The binder covers an exposed strand edge on its target, along with the neighbouring loops and one face of a helix. That target is a methylated-DNA–protein-cysteine methyltransferase from Bacillota, possibly a single domain of it, and the binder is a 76-residue miniprotein. Every structure and every effect on binding described here is a computed prediction, and none has been measured.

Target sequence: MVMNFVYPSPIGLLNIFFKKKGIIKIDYVDKQRDPVNEYNKNLVSDYYNDIYEQLNAYFIGKLRSFELPLILTGTRFQLQVWNELVKIPYGEKSTYKEIAEAIGNPQAVRAVGNASRSNPIPILVPCHRIIVSNGDLTGYNGGLNRKEWLIKHENKYRKEEINGQRVTFT

Starting binder: MRLMKYKLSKLKNIVILILVFKLDDDDDDVDDDDIFLMVLYIIMKNDDEELQEKKIEKIKKKVLSDFGYDESQLKQ

Computed backbone of the complex, before any changes:
């Protein structure tokens, strides 16, 4: 059974879709005409609370890695790209070229970009951490303003790891 | 659905549990157009290696069970 809820965030409304076994999609929702997820509140599960708490911790700068199961559906190439994106550490960046090299297909830079934009679970699969080799921001599912915000957010808070402090949830 | 891959990737601060399944395709040959389902779970590293291993094992068992598998099926 697919459940969903809307999370108000500094970058707009996030519609989070999940199953008992993991998160399947996050959509950026600029405006909704109908209420979402109000009918699902009576089915609150440990997954809902865990997702909500980790998103809170991320947006207040306390979380460095999400410990949430993700369910990603795609082609072999898409899955290879998304798996490499997850490895990019908080507050760091990679390039489309570096990802293409990491998956063993250094000529596929444009296809890596296409796969990155097709990422169904932004933020948790950190496609905002990938940039062009010259440092420019380009293509992002959800718009460049959101990508820039996420990059700046993570840069601001990455020093907390130096103190060994870890945001605890679950 | 058929389990194609099970992997633990150990990085500096995290461990990534990965399971990959081939969806609803009766053809045993894999090509670039095939659709897969990947279950991905990120686990923050713990300084205590025994607690880390117990946490990973518990999560592994839970994730496998949620998809209808157990450890004996992985050894075949």
């Amino acid at each position: 059974m697919v459940m969903n809820f809307v999370y108000p965030s500094p970058i707009g409304l996030l519609n989070i879709f999940f199953k008992k076994k993991g998160i399947i999609k996050i959509d950026y929702v600029d405006k909704q005409r109908d209420p979402v997820n109000e009918y699902n509140k009576n089915l609150v599960s440990d997954y809902y609370n865990d997702i909500y708490e980790q998103l809170n911790a991320y947006f207040i700068g306390k979380l460095r890695s999400f410990e949430l199961p993700l369910i990603l559906t795609g082609t072999r190439f898409q899955l290879q790209v998304w798996n490499e994106l997850v490895k990019i550490p908080y507050g760091e960046k990679s390039t489309y070229k570096e990802i293409a090299e990491a998956i063993g297909n250094p000529q596929a830079v444009r296809a890596v970009g296409n796969a990155s934009r097709s990422n169904p679970i932004p933020i948790l699969v950190p496609c905002h951490r990938i940039i062009v080799s010259n440092g420019d921001l380009t293509g992002y599912n959800g718009g460049l303003n959101r990508k820039e915000w996420l990059i700046k957010h993570e840069n601001k808070y990455r020093k907390e790891e130096i103190n060994g402090q870890r945001v605890t949830f679950t | 659905m058929r389990l194609m891959k099970y992997k633990l990737s150990k990085l500096k601060n995290i461990v990534i549990l990965i399971l990959v399944f081939k969806l609803d395709d009766d053809d045993d040959d894999v090509d670039d157009d095939d659709i897969f389902l990947m279950v991905l779970y990120i686990i923050m590293k713990n300084d205590d290696e025994e607690l880390q291993e117990k946490k990973i094992e518990k999560i592994k068992k839970k994730v496998l069970s949620d998809f209808g598998y157990d450890e004996s099926q992985l050894k075949q």

The binder's third strand runs alongside the target's strand. Binder residues Phe36, Met38 and Leu40 make backbone hydrogen bonds to the target's Gly74, Leu72 and Leu70, respectively, while their side chains reach toward the target helix. The binder's own helix meets the target's Lys21 and Glu67. Each variant is made from the best design so far and compared with it, beginning with the starting binder.

What happens to binding with lysine in place of the binder's Asn13?

Result: Predicted binding is greatly reduced. Asn13 sits in a loop and has no lasting contact with the target, yet with lysine there the binder cannot be placed reliably. The contacts do not explain this, though asparagine may support a loop shape that the binder needs.

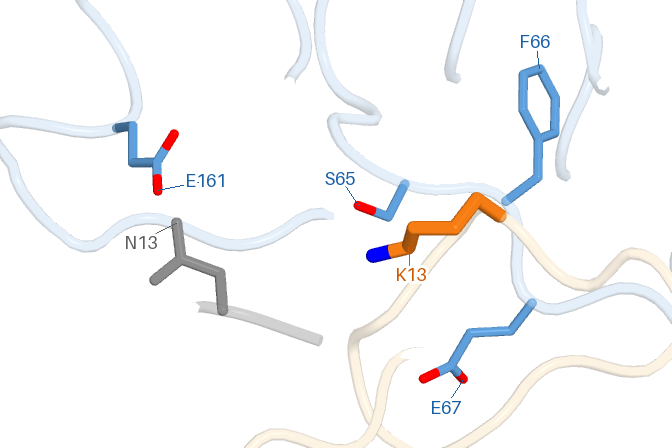
Lysine (orange) in place of Asn13 (gray), overlaid on the earlier design's pose, with target residues Ser65, Phe66, Glu67 and Glu161 in blue. Here and below, any dashes link polar atoms that lie close in one sampled model; the text goes by what most predictions agree on, which may be fewer bonds.

Does serine in place of Lys55, in the binder's helix, improve, impair or maintain binding?

Result: It likely impairs binding. Lys55 forms a salt bridge with the target's Glu67, whereas the short, uncharged serine makes no steady contact. Losing that attraction is the probable cost.

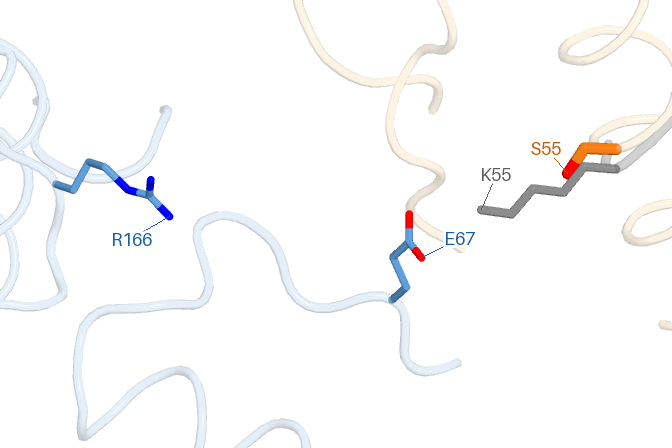
Serine in place of Lys55, with target residues Glu67 and Arg166.

Is the variant with leucine in place of the binder's Phe67 a better binder than the best design so far?

Result: No, it is predicted to be far poorer. Both side chains rest against the target's Lys21 from the binder's helix, but a flat aromatic ring may suit the lysine's long carbon chain better than a branched leucine does. The binder's Lys7 also ends up near the target's Lys87, which could add repulsion.

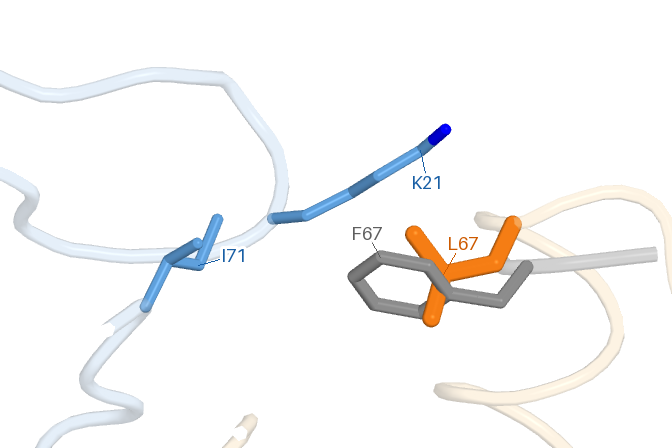
Leucine in place of Phe67, with target residues Lys21 and Ile71.

What is the expected outcome of valine in place of Ile35 together with glutamate in place of Asp66 in the binder?

Result: Binding is likely impaired. Valine on the third strand still lies against the target's Gly74, and glutamate in the helix keeps the contact and backbone hydrogen bond with the target's Lys21. The contacts leave the decline unexplained, and either swap could be responsible.

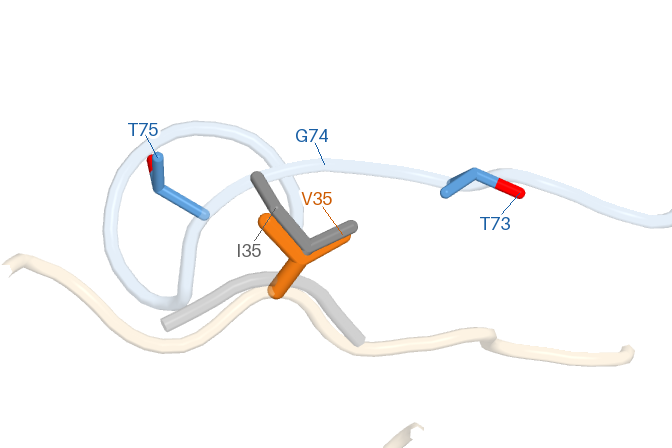
Valine in place of Ile35, with target residues Thr73, Gly74 and Thr75.

Is valine in place of the binder's Leu40 likely to hurt the interaction?

Result: Yes, it likely does. The backbone hydrogen bond to the target's Leu70 survives, but leucine's side-chain contacts with the target's Leu70 and Val86 disappear. Valine seems too short to fill this hydrophobic patch. The binder's Lys7 again approaches the target's Lys87.

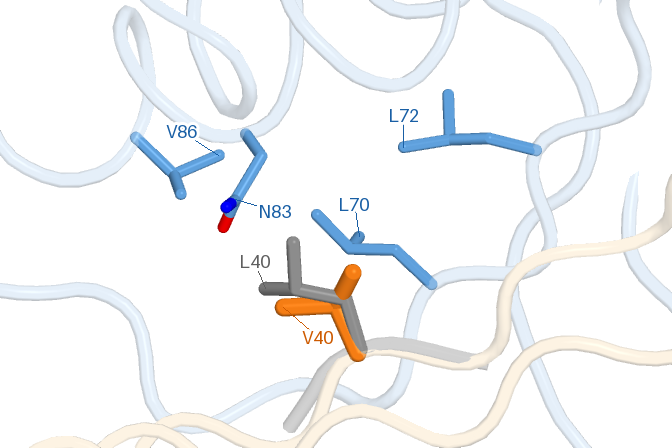
Valine in place of Leu40, with target residues Leu70, Leu72, Asn83 and Val86.

Does glycine in place of the binder's Leu40 undermine what the best design so far does well?

Result: Yes, the prediction is far worse, and no dependable bound arrangement emerges. Glycine removes the side chain that reaches the target's Leu70 and Val86, and its flexibility may also loosen the pairing strand. Together with the valine variant, this suggests that the position needs hydrophobic reach.

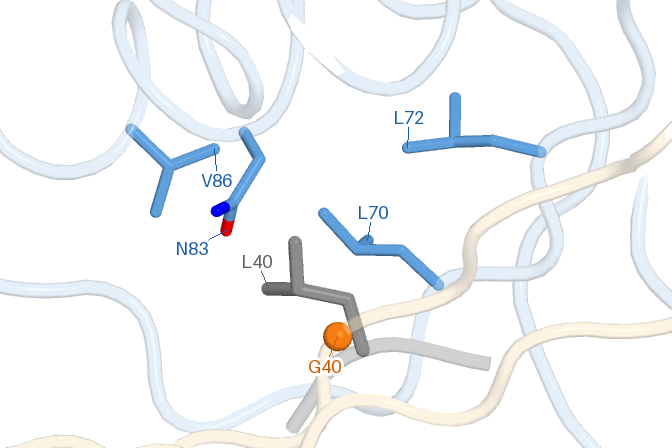
Glycine in place of Leu40, overlaid on the earlier design's pose, with target residues Leu70, Leu72, Asn83 and Val86.

What happens to binding with aspartate in place of Val30 and tryptophan in place of Leu37 in the binder?

Result: Predicted binding is greatly reduced. Val30, in a loop, only grazes the target's Arg76, while Leu37 on the third strand rests on the target's Ile71. After the swaps, the binder's position is uncertain. Tryptophan might crowd the strand pairing, or aspartate might disturb an already acidic loop, but their effects cannot be separated.

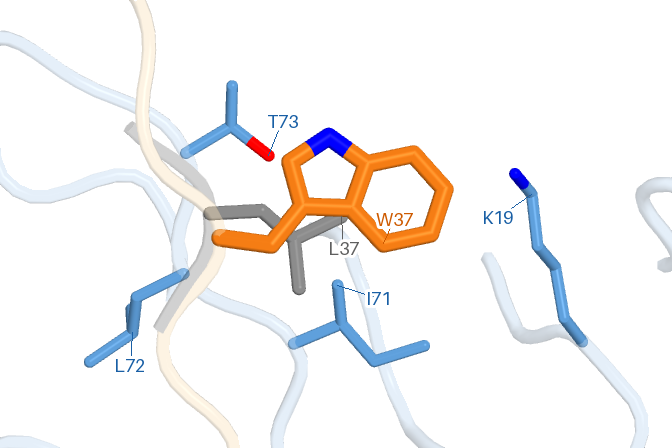
Tryptophan in place of Leu37, with target residues Lys19, Ile71, Leu72 and Thr73.

Do arginine in place of Leu11 and methionine in place of Phe36 improve, impair or maintain the binder's hold?

Result: They likely impair it severely. The loop residue at 11 still touches the target's Lys87, but now brings a positive charge to it, and the binder's Lys7 comes close as well. Methionine keeps the backbone bond to the target's Gly74 and the contact with Arg76, but loses Leu79. Repulsion, poorer packing or both could be at work.

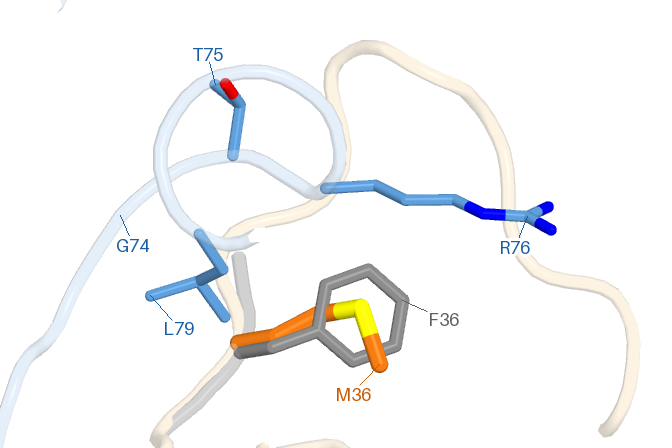
Methionine in place of Phe36, with target residues Gly74, Thr75, Arg76 and Leu79.

Is the variant with isoleucine in place of the binder's Phe36 and asparagine in place of its Asp66 the better binder?

Result: No, it is predicted to be far poorer, with no trustworthy placement on the target. Isoleucine branches next to the backbone and may fit badly where phenylalanine meets the target's Arg76 and Leu79. Asparagine removes a negative charge beside the target's Lys21. Neither swap can be blamed alone.

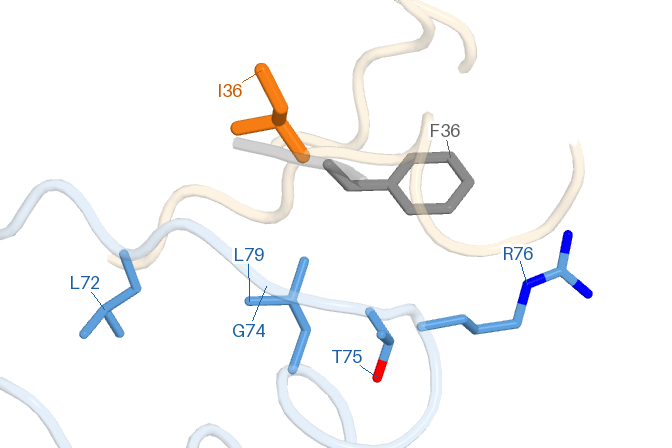
Isoleucine in place of Phe36, overlaid on the earlier design's pose, with target residues Leu72, Gly74, Thr75, Arg76 and Leu79.

What is the expected outcome of leucine in place of both Ile14 and Phe36 in the binder?

Result: Binding is likely comparable. Leu36 preserves the backbone bond to the target's Gly74 and the contacts with Arg76 and Leu79, so an aromatic ring appears dispensable here, at least in this pairing. On the second strand, Ile14 brushes the target's Ser65 and Val86, and leucine brushes only Ser65. The starting binder remains the best design so far.

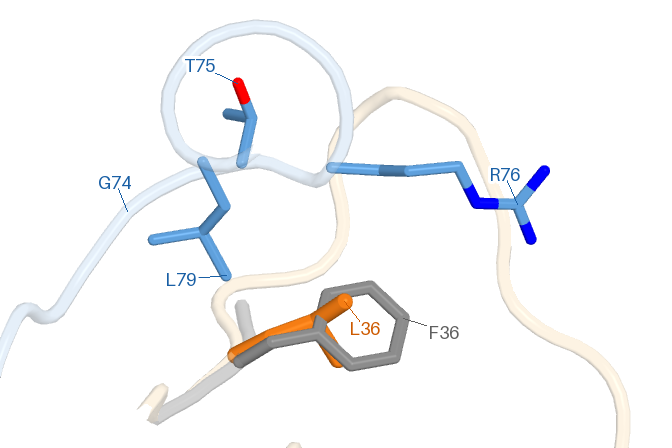
Leucine in place of Phe36, with target residues Gly74, Thr75, Arg76 and Leu79.

Are aspartate in place of the binder's Met44 and tyrosine in place of its Phe67 likely to hurt the interaction?

Result: No, they should actually help, and both are carried forward. On the third strand, Asp44 keeps methionine's contact and backbone hydrogen bond with the target's Glu67, although it loses Ser65 and puts two negative charges close together. Tyr67 keeps an aromatic ring against the target's Lys21 and adds a hydroxyl group. The contacts offer no clear reason for the gain, and the credit belongs to the pair.

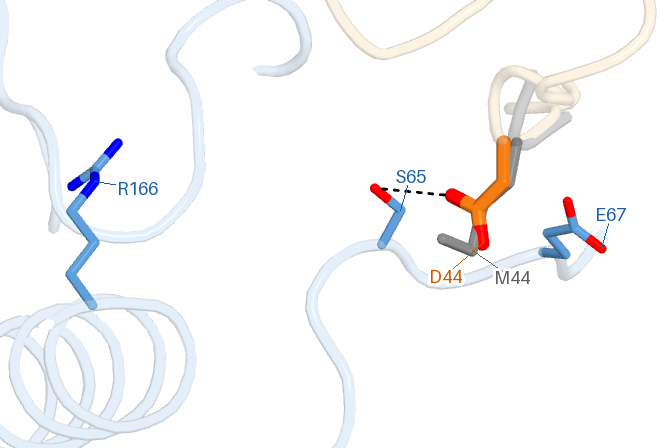
Aspartate in place of Met44, with target residues Ser65, Glu67 and Arg166.

Does valine in place of the binder's Ile42 undermine what the best design so far does well?

Result: No, it is predicted to build on it, and the swap is kept. Ile42, on the third strand, presses against the target's Val86, whereas valine only skims the target's Ser65, Phe66, Glu67 and Val86. Meanwhile the binder's Ile16 gains a contact with the target's Lys87. The smaller side chain may let the binder's sheet settle more comfortably against the target helix.

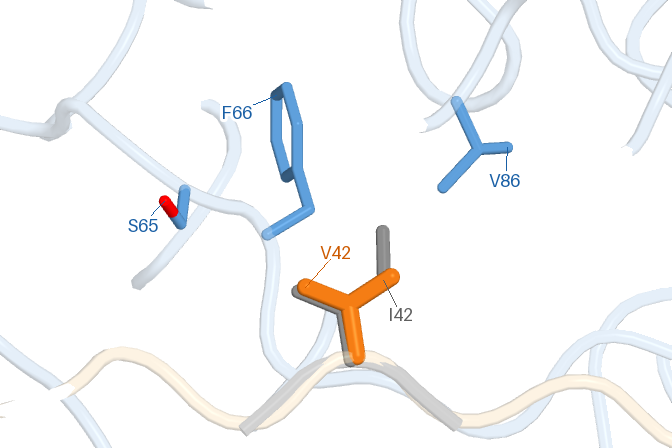
Valine in place of Ile42, with target residues Ser65, Phe66 and Val86.

What happens to binding with isoleucine in place of the binder's Leu19?

Result: Predicted binding is essentially unaltered, and the swap is not kept. Neither side chain at this second-strand position has a steady target contact. Elsewhere, the binder's Ile16 picks up the target's Val86, while Asp44 loses a contact with the target's Ser65, regained in the best design so far, and nears the like-charged Glu67. These shifts seem to have little net effect.

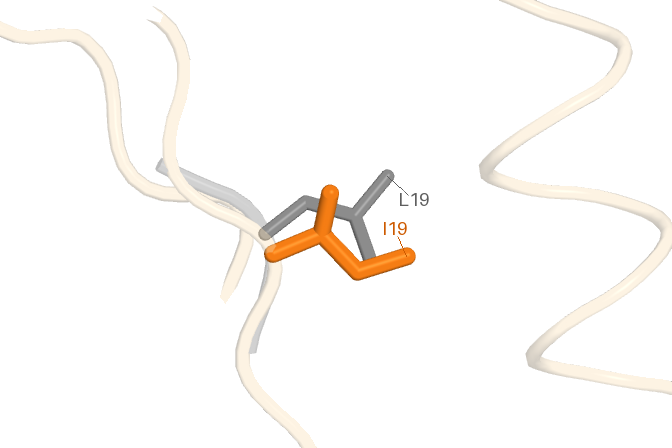
Isoleucine in place of Leu19, with no target residue close enough to be drawn.

Does phenylalanine in place of the binder's Tyr41 improve, impair or maintain binding?

Result: It likely impairs binding severely. From the third strand, tyrosine lies across the target's Glu67, Leu68 and Pro69, but phenylalanine retains only Pro69. The two differ by just a hydroxyl group, which may give the reach or polar character needed to seat the ring on this loop.

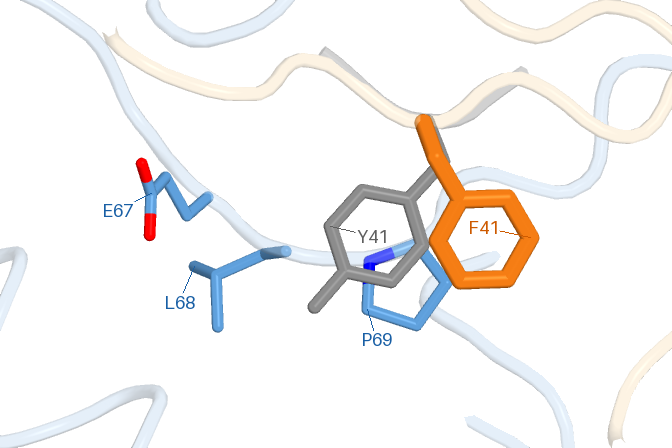
Phenylalanine in place of Tyr41, with target residues Glu67, Leu68 and Pro69.

Is the variant with glutamate in place of the binder's Lys7 and threonine in place of its Ser9 the better binder?

Result: No, it is predicted to be far poorer. Neither original first-strand residue has a steady target contact. Glu7 gains a hydrogen bond to the target's Asn83 and a salt bridge with Lys87, Thr9 also touches Lys87, and the binder's Val42 meets the target's Glu67. However, the binder's Ile16 loses Lys87, and its Tyr41 loses Glu67 and Leu68. The new contacts may pull the binder away from a better fit.

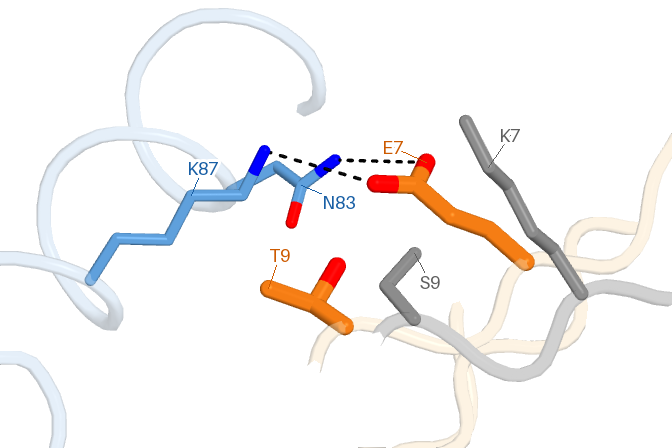
Glutamate in place of Lys7 and threonine in place of Ser9, with target residues Asn83 and Lys87.

The best design overall has valine in place of Ile42, aspartate in place of Met44 and tyrosine in place of Phe67. Its modelled interface is confident, and its predicted binding is far better than the starting binder's.

Final binder: MRLMKYKLSKLKNIVILILVFKLDDDDDDVDDDDIFLMVLYVIDKNDDEELQEKKIEKIKKKVLSDYGYDESQLKQ

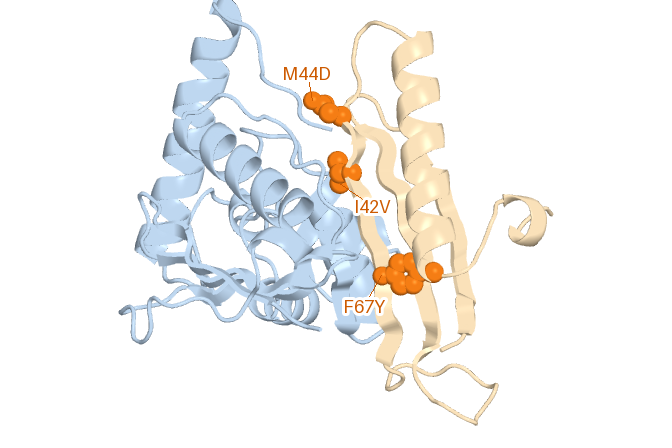
The whole final complex, with the target in pale blue, the binder in pale orange and the side chains that differ from the start as orange spheres.

For this target, the predictions favor a binder strand that pairs with the exposed edge through positions 36, 38 and 40 and covers the nearby hydrophobic surface. Position 40 wants leucine's reach toward the target's Leu70, Leu72 and Val86. Position 36 takes phenylalanine, or apparently leucine, beside the target's Arg76. The binder's Ile35, Leu37 and Met38 remain in contact throughout the improvements, though none was tested alone.

Further along the binder, the predictions favor tyrosine at 41 against the target's Glu67 to Pro69, the smaller valine at 42, and a positive charge at 55 for the target's Glu67. They also favor an aromatic ring at 67 against the target's Lys21, with the tyrosine there supported only in combination with Asp44.

They argue against shortening Leu40, removing Tyr41's hydroxyl and putting lysine at the binder's position 13, and more tentatively against positive charge near the target's Lys87. Even a new salt bridge is not enough when it comes with the loss of established contacts, particularly those of Tyr41.